Side-chain edits in a minibinder for the Hpt domain-containing protein of Gillisia hiemivivida

Target sequence: MIFLENILFHHLKKKEIETAPIATNSLHFDKQELMDKLEGDEEAYAELMEMVKANLIDIQNKLDLAIEAEEIEDVRKVAHALKGSSLNCCFYVLKDLSLSLEHIDTHDKSVLLSRNNDIKKEIQIVLELI

Starting binder: SEEEEEEEEEEIAEDLLNQARGYYRELMEELNKPGNSRRKRRLARILRFLVEAIVDNYPNLSEEFRRFARDVMRAVEEAEEELEEEEEEQ

Modelled complex:
């Protein structure tokens, strides 16, 4: 049986904490890295995370609309924004999912919907951790 | 066109830009006033994070927004200097 890690491992072999089949909390959200950027400021963290929650929900809605409209360029632009937000907030699984969608080669709506479902699941995980 | 790309990126980043403007106004209200050191530090940290995120992730922002980002970072640096002076007195 081919282990799913083999496909992603070639892509991520230089980033040990980014293996998709073994998802730790730090792969979904590296809170310590974000707190280091904020110099340990718990109040800044709390305020930023409320803003990030609203932003992730807004992005998810924009992605839904772009896919329903079958506007692939809008899908790519929204995915780019999600990738940026994910990188700045240290959401590494969400970053990988959004990067993959940003560079998608297909207009196949069923593939887009499948990718969107993966992103929705990851956003839910992130929302529970922040 | 470059103008179309700027408009589209600014629409997608609009929420982040509006929040940065709000925090900037709050920081400007606190600059050069005694007290509220924790609030000034929190605002400075939030603004630094937001501006870096916007600049890093939206390379096609208009010159107007790039000028705003420079104004914000100037205010953040001023606040950080005020806070360092307060720490040295403690």
């Amino acid at each position: 049986m081919i282990f799913l890690e083999n496909i992603l491992f070639h892509h991520l072999k230089k980033k040990e904490i980014e293996t998709a089949p073994i998802a730790t909390n730090s792969l979904h959200f590296d809170k310590q890295e974000l707190m280091d950027k904020l110099e340990g400021d718990e109040e800044a963290y709390a305020e930023l995370m409320e803003m990030v929650k609203a932003n992730l929900i807004d992005i998810q809605n924009k992605l839904d609309l772009a896919i329903e409209a079958e506007e692939i360029e809008d899908v790519r632009k929204v995915a780019h924004a999600l990738k940026g937000s994910s990188l700045n907030c240290c959401f590494y699984v969400l970053k990988d999912l959004s990067l993959s969608l940003e560079h998608i080669d297909t207009h196949d709506k069923s593939v887009l919907l499948s990718r969107n479902n993966d992103i929705k699941k990851e956003i839910q995980i992130v929302l529970e951790l922040i | 066109s470059e103008e179309e790309e700027e408009e589209e990126e600014e629409e997608i980043a609009e929420d982040l830009l509006n929040q940065a403007r709000g925090y900037y106004r709050e920081l400007m209200e606190e600059l050069n006033k005694p007290g509220n050191s924790r609030r000034k530090r929190r605002l400075a940290r939030i603004l630094r994070f937001l501006v870096e995120a916007i600049v890093d992730n939206y390379p096609n922002l208009s010159e107007e927004f790039r000028r705003f980002a420079r104004d914000v970072m100037r205010a953040v640096e001023e606040a950080e200097e005020e806070l360092e002076e307060e720490e040295e007195e403690q």

All structures and changes in binding described here are computed predictions, and none has been confirmed by measurement.

1. The complex bearing I12L+Y23F+I46V is predicted to be looser than with the starting binder, which remains the current lead. Lacking a hydroxyl, binder F23 gives up the hydrogen bond to target E47, and it also loses M51. The shorter V46 keeps target A44 but no longer reaches E47 or L48. These losses may outweigh L12 settling against target K77.

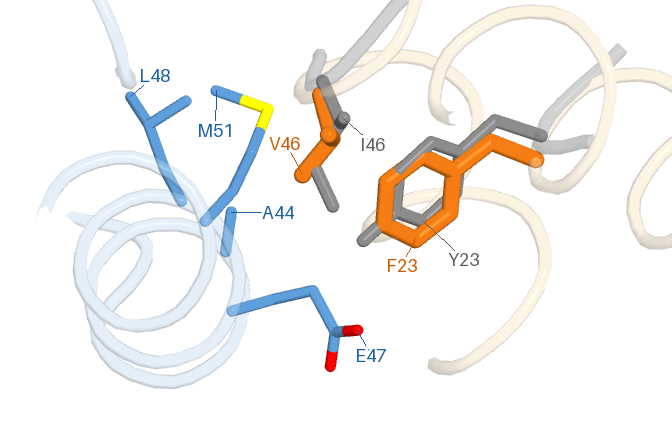
I46V and Y23F beside target A44, E47, L48 and M51, with old side chains gray, new ones orange and target residues blue. The close-ups each come from a single predicted structure, whose polar contacts are dashed; only those that persist from model to model count as bonds in the text.

2. E14R+A53I on the binder: predicted binding goes up, and this mutant becomes the current lead. Position 14 has no steady target contact either way. Isoleucine at 53, in helix 3, offers target N88 more nonpolar surface than alanine, and binder L16 now meets target N55. Fuller packing is a plausible cause, though neither edit is tested alone.

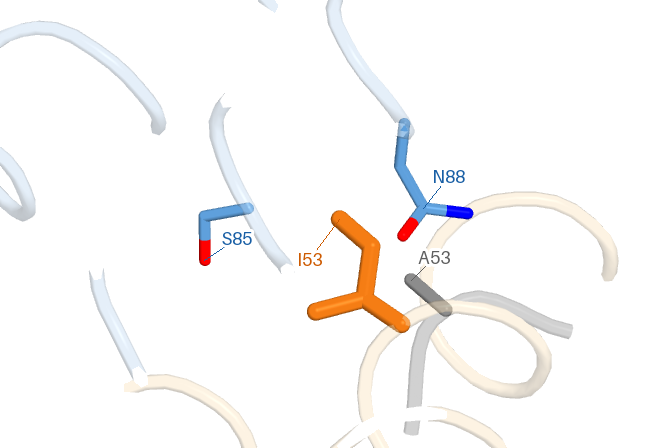
A53I with target S85 and N88.

3. Next is I12Y+R42L, whose modelled binding is weaker than the current lead's. Leucine at 42 still rests on target E43 and A44, but without a charge it cannot keep the salt bridges to E43 and E47. Binder R39 picks up E47, apparently too little compensation. In the binder's loop, Y12 trades target K77 for K62, while L16 and L50 lose packing.

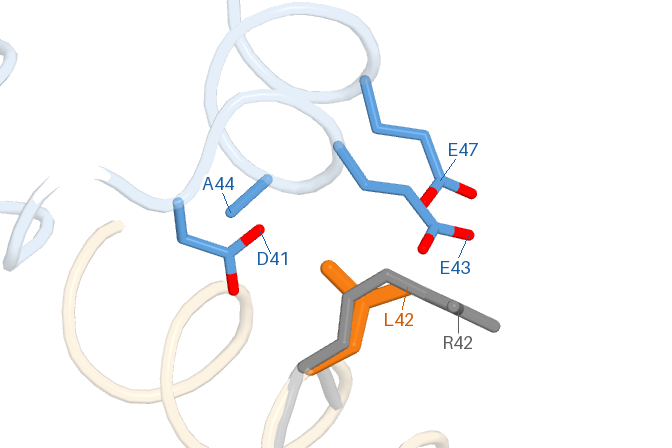
R42L with target D41, E43, A44 and E47, the old binder laid onto the new pose.

4. The predicted effect of R45K+F49V is that binding gets much weaker. Binder F49 spans target L34, L48, N88 and C89, whereas the small valine reaches only L48. Lysine at 45 keeps the salt bridges to target E39 and D41. The lost packing is the more visible change, but this mutant cannot tell us which edit is responsible.

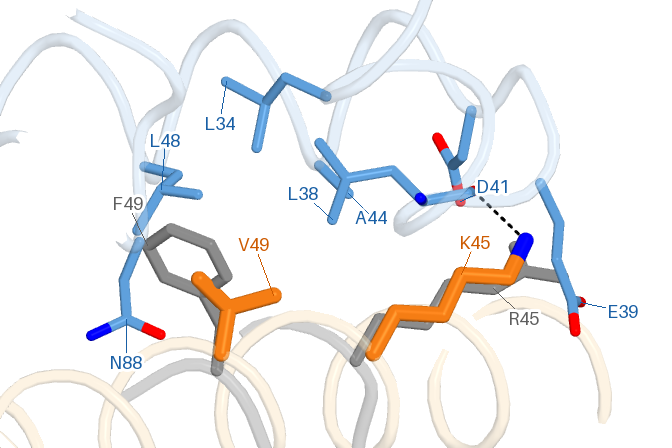
R45K and F49V with target L34, L38, E39, D41, A44, L48 and N88.

5. With L16R+F49Y, predicted affinity falls steeply. The model finds no reliable placement for the binder, so there are no new contacts to read. Tyrosine may push a polar hydroxyl into the largely nonpolar patch around target L34, L48 and C89, and arginine adds a charge where binder L16 lay against target N55.

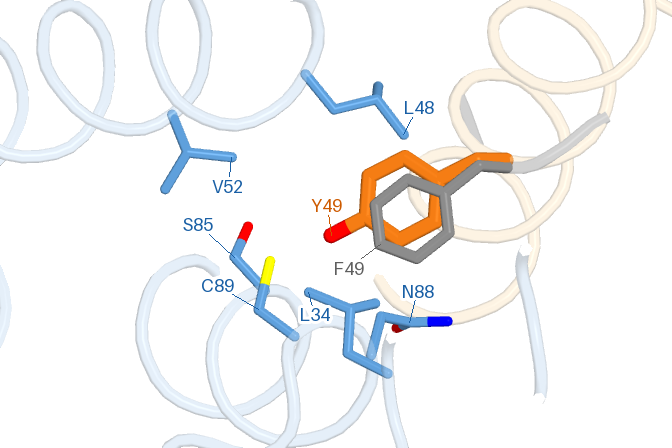
F49Y laid onto the earlier design's pose, with target L34, L48, V52, S85, N88 and C89.

6. The complex bearing E10R+A13G is predicted to be tighter, and this mutant takes over as the current lead. Binder R10 only grazes target K62, and G13 just brushes N55 and D58. Larger changes occur elsewhere: binder L16 gains target M51, R45 and D56 form hydrogen bonds involving the backbone to target L38 and H80, and binder D15 moves away from the like-charged target D58. Binder E8 loses its salt bridge to target K77. A flexible glycine in the loop may let the helices reseat.

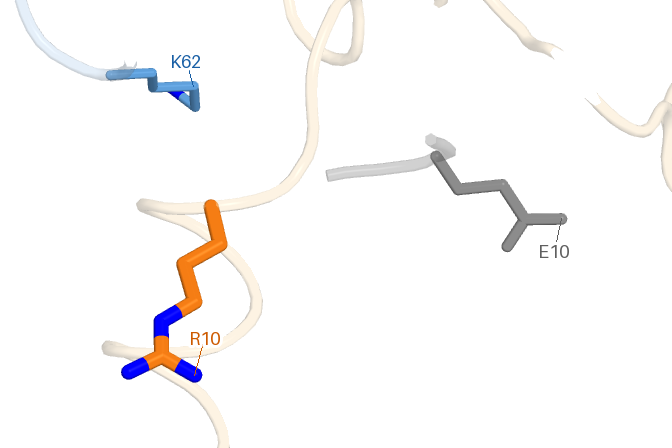
E10R with target K62, the old binder laid onto the new pose.

7. R42H+I46F+I53L on the binder: computed binding drops far below the current lead's. No dependable complex emerges. Histidine is short and mostly neutral, a poor substitute for arginine beside target E43 and E47, and phenylalanine may crowd the space against target A44 and L48. The share of each edit is unknown.

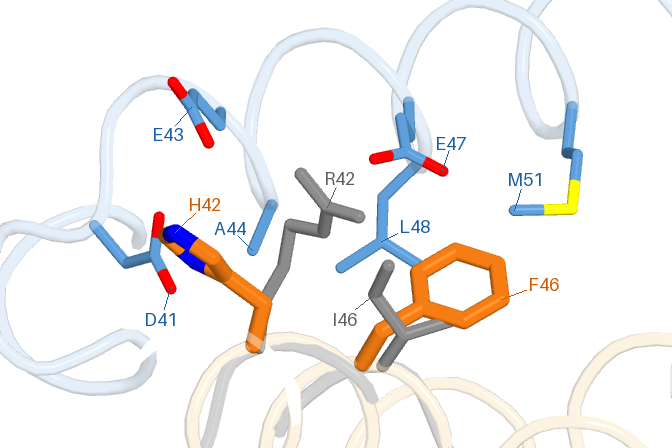
R42H and I46F laid onto the earlier design's pose, with target D41, E43, A44, E47, L48 and M51.

8. For R10W+R45Y+N57V, predicted binding is much weaker than the current lead's. The binder's position is again uncertain. Tyrosine cannot supply the charge that binder R45 offers target E39 and D41, and valine cannot make N57's hydrogen bonds to target S85 and the A81 backbone. Position 10 is peripheral, so these polar losses are the likelier causes.

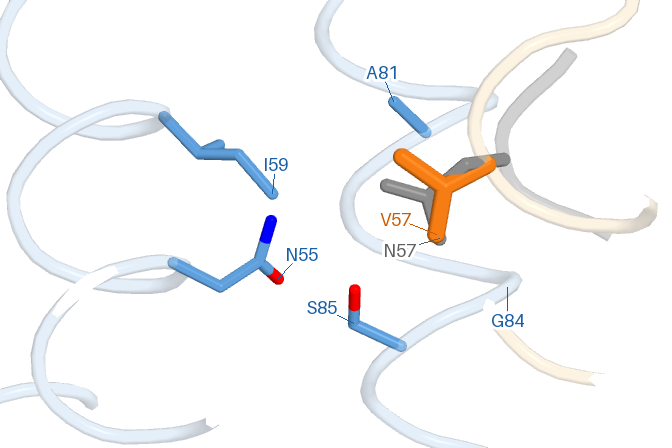
N57V with target N55, I59, A81, G84 and S85.

9. The effect of E6R+R45K is that predicted binding gets weaker. Position 6 stays clear of the target, and binder K45 keeps arginine's salt bridges to target E39 and D41 and its hydrogen bond to the L38 backbone. The contacts therefore do not explain the drop. Arginine's broad, flat guanidinium group may simply engage the acidic loop better than lysine's amine.

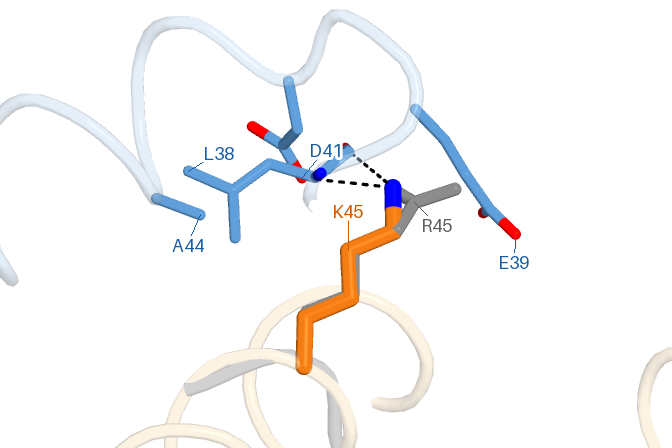
R45K with target L38, E39, D41 and A44.

10. Under E9R+I46P+F49Y, modelled affinity falls sharply. The complex cannot be placed with confidence. Proline has no backbone NH and probably distorts helix 3 just where binder I46 meets target A44, E47 and L48. The tyrosine at 49 is a second suspect, while binder E9 had only skimmed target K62.

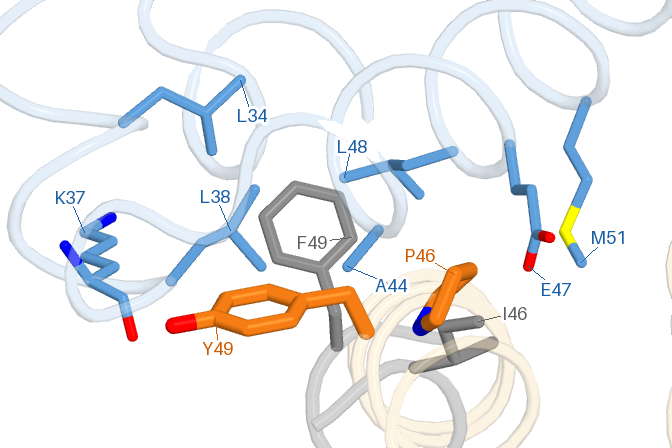
F49Y and I46P with target L34, K37, L38, A44, E47, L48 and M51.

11. The complex bearing F49Y+E52R+D56P is expected to be far looser than with the current lead. Here too no trustworthy arrangement appears. Proline removes binder D56's side-chain hydrogen bond to target N88 and may bend the helix near H80, while R52 puts a positive charge near target K37. Every mutant carrying F49Y has fared this badly, though always alongside other edits.

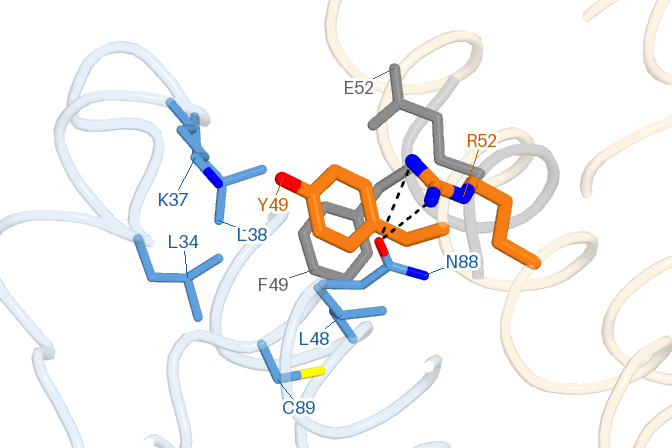
F49Y and E52R with target L34, K37, L38, L48, N88 and C89.

12. E9S+Y23F+I53L on the binder: predicted binding is about flat, and the current lead stays. Binder F23 loses the hydrogen bond to target E47 but holds M51, L53 lies against target S85 as well as N88, and S9 has no steady partner. Binder L16 and R45 also shed contacts. Gains and losses may cancel, but F23 and L53 seem tolerable, shifting suspicion toward their companion edits in mutants 1 and 7.

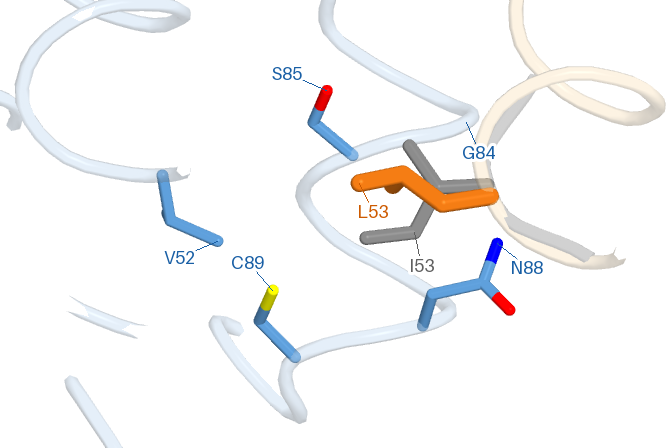
I53L with target V52, G84, S85, N88 and C89.

13. The L17F+R45K mutant is computed to bind far more weakly than the current lead. Position 17, in helix 2, makes no lasting target contact before or after, and binder K45 retains its interactions with target L38, E39 and D41. The contacts offer no explanation, although R45K has now recurred in several declines.

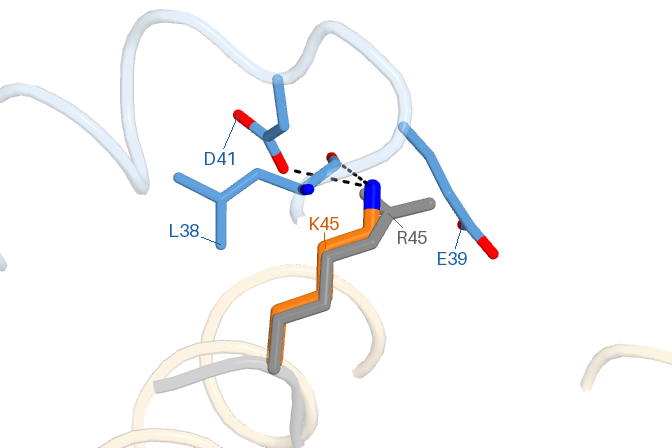
R45K with target L38, E39 and D41, the old binder laid onto the new pose.

14. The effect of L17F+F49V+N57S is that predicted binding gets stronger, making this the current lead. Binder F17 stays off the target, V49 touches only target L48, and S57 keeps target A81 without asparagine's hydrogen bonds. Elsewhere, binder I12 gains target K77, R39 forms a salt bridge with E47 and R45 packs against L38, while I46 and D56 lose some packing. Smaller side chains may allow a better overall fit. Since F49V and L17F each fared badly beside R45K, the lysine now looks the likelier problem in mutants 4 and 13.

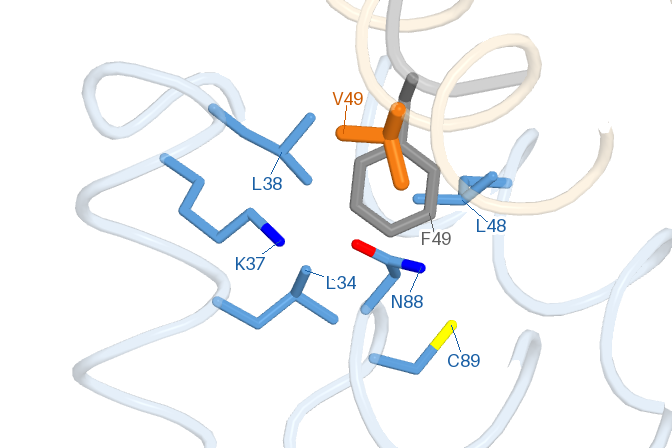
F49V with target L34, K37, L38, L48, N88 and C89.

15. With R38Y+R42K+I53E, expected affinity falls a long way. Binder Y38 gains a hydrogen bond to target E43, but K42 loses the salt bridge there, keeping the one to E47. E53 brings a charge to a packing site and loses target S85. Binder R39 and E52 also lose their salt bridges to target E47 and K37, so the damage appears spread along helix 3.

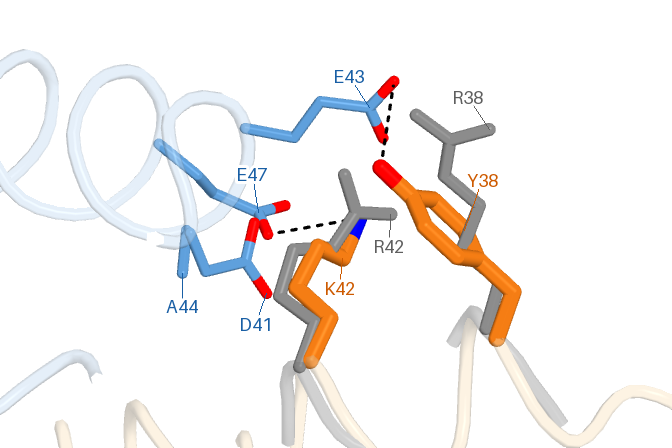
R42K and R38Y with target D41, E43, A44 and E47, the old binder laid onto the new pose.

16. The complex bearing I12L+R39K+R45K is predicted to be looser than with the current lead. Binder K39 does not hold arginine's salt bridge to target E47, and K45 keeps its salt bridges but stops packing on target D41. L12 gains a backbone hydrogen bond to target K62 while losing K77 and V78. Again lysine seems an imperfect stand-in for arginine, though the loop edit may contribute.

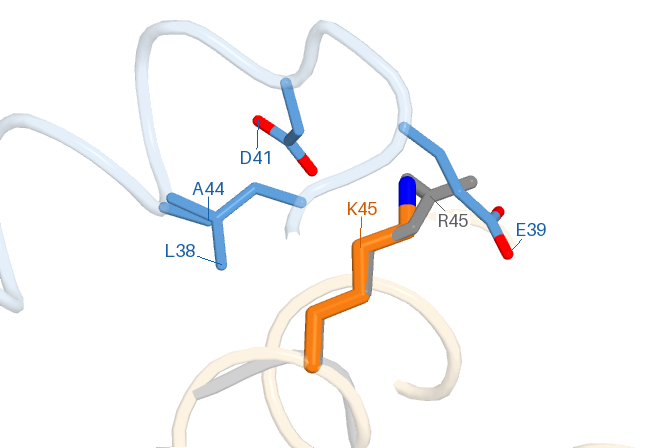
R45K with target L38, E39, D41 and A44.

17. L16E+R39D on the binder: predicted binding is sharply down. Glutamate at 16 keeps target N55 but loses M51, whose nonpolar side chain suits leucine better. Aspartate at 39 ends the salt bridge to target E47 and probably repels this acidic region. Either edit could account for the decline.

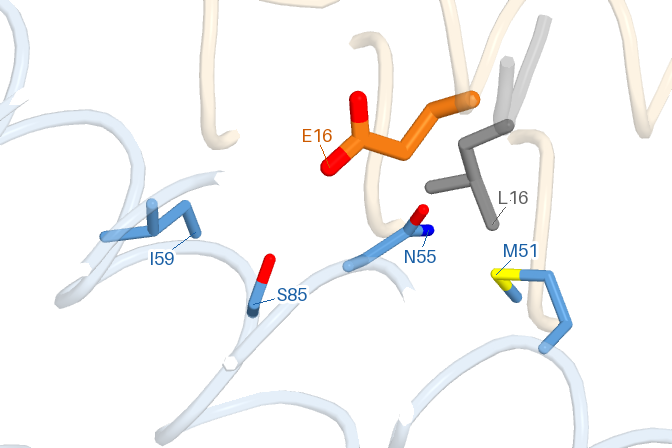
L16E with target M51, N55, I59 and S85.

18. For I12Y+D56A, modelled binding is weaker than the current lead's. Binder Y12 touches target K62 and V78 but loses K77, as it did in mutant 3. Alanine at 56 preserves the backbone hydrogen bond to target H80 but cannot make the side-chain one to N88. New contacts with target A81 and C89 apparently do not make up the difference.

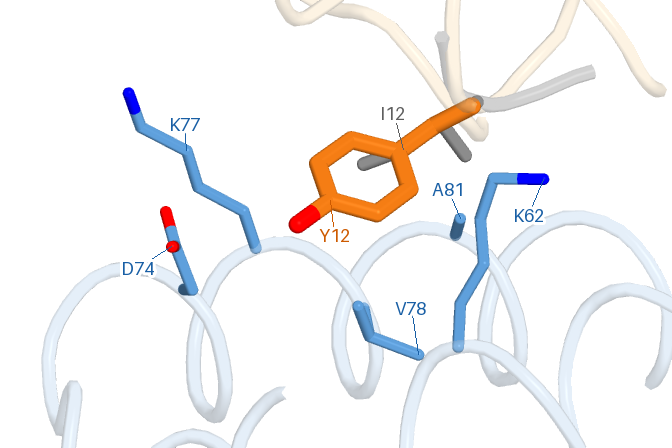
I12Y with target K62, D74, K77, V78 and A81.

The best design is mutant 14, which carries E10R+A13G+E14R+L17F+F49V+A53I+N57S. It is predicted to bind far better than the starting binder, with a confidently modelled interface.

Final binder: SEEEEEEEEREIGRDLFNQARGYYRELMEELNKPGNSRRKRRLARILRVLVEIIVDSYPNLSEEFRRFARDVMRAVEEAEEELEEEEEEQ

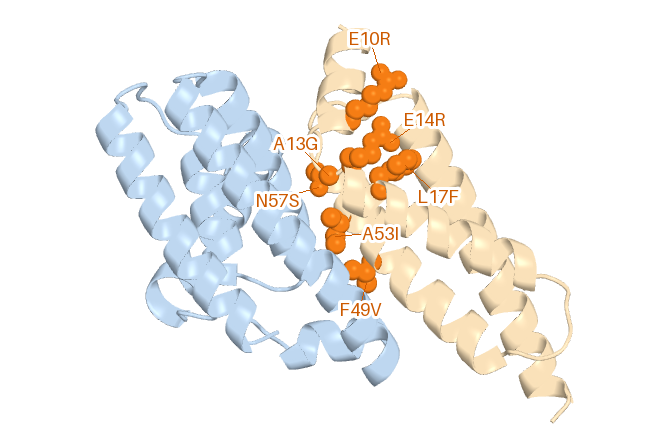
The whole final complex, with the target pale blue, the binder pale orange and side chains that differ from the start as orange spheres.

The predictions favor a binder whose helix 3 presents arginines at 39, 42 and 45 to the target's acidic E39, D41, E43 and E47. Beside them, they favor moderate nonpolar side chains: binder I46, V49 and L50 across target A44, L48 and M51, and isoleucine or perhaps leucine at 53 against target S85 and N88. Polar residues complete this helix, with binder E52 pairing with target K37, D56 hydrogen bonding to N88 and a small S57 resting on A81. Outside it, binder L16, Q19 and Y23 cover target M51, and I12 meets target K62, K77 and V78.

The predictions argue against replacing those arginines, even with lysine, and against proline in helix 3, tyrosine at 49, charges at 16 or 53, and changes to I12 or I46. Because every edit came with others, these preferences are inferences, best supported where a pattern repeats, as with R45K and F49Y.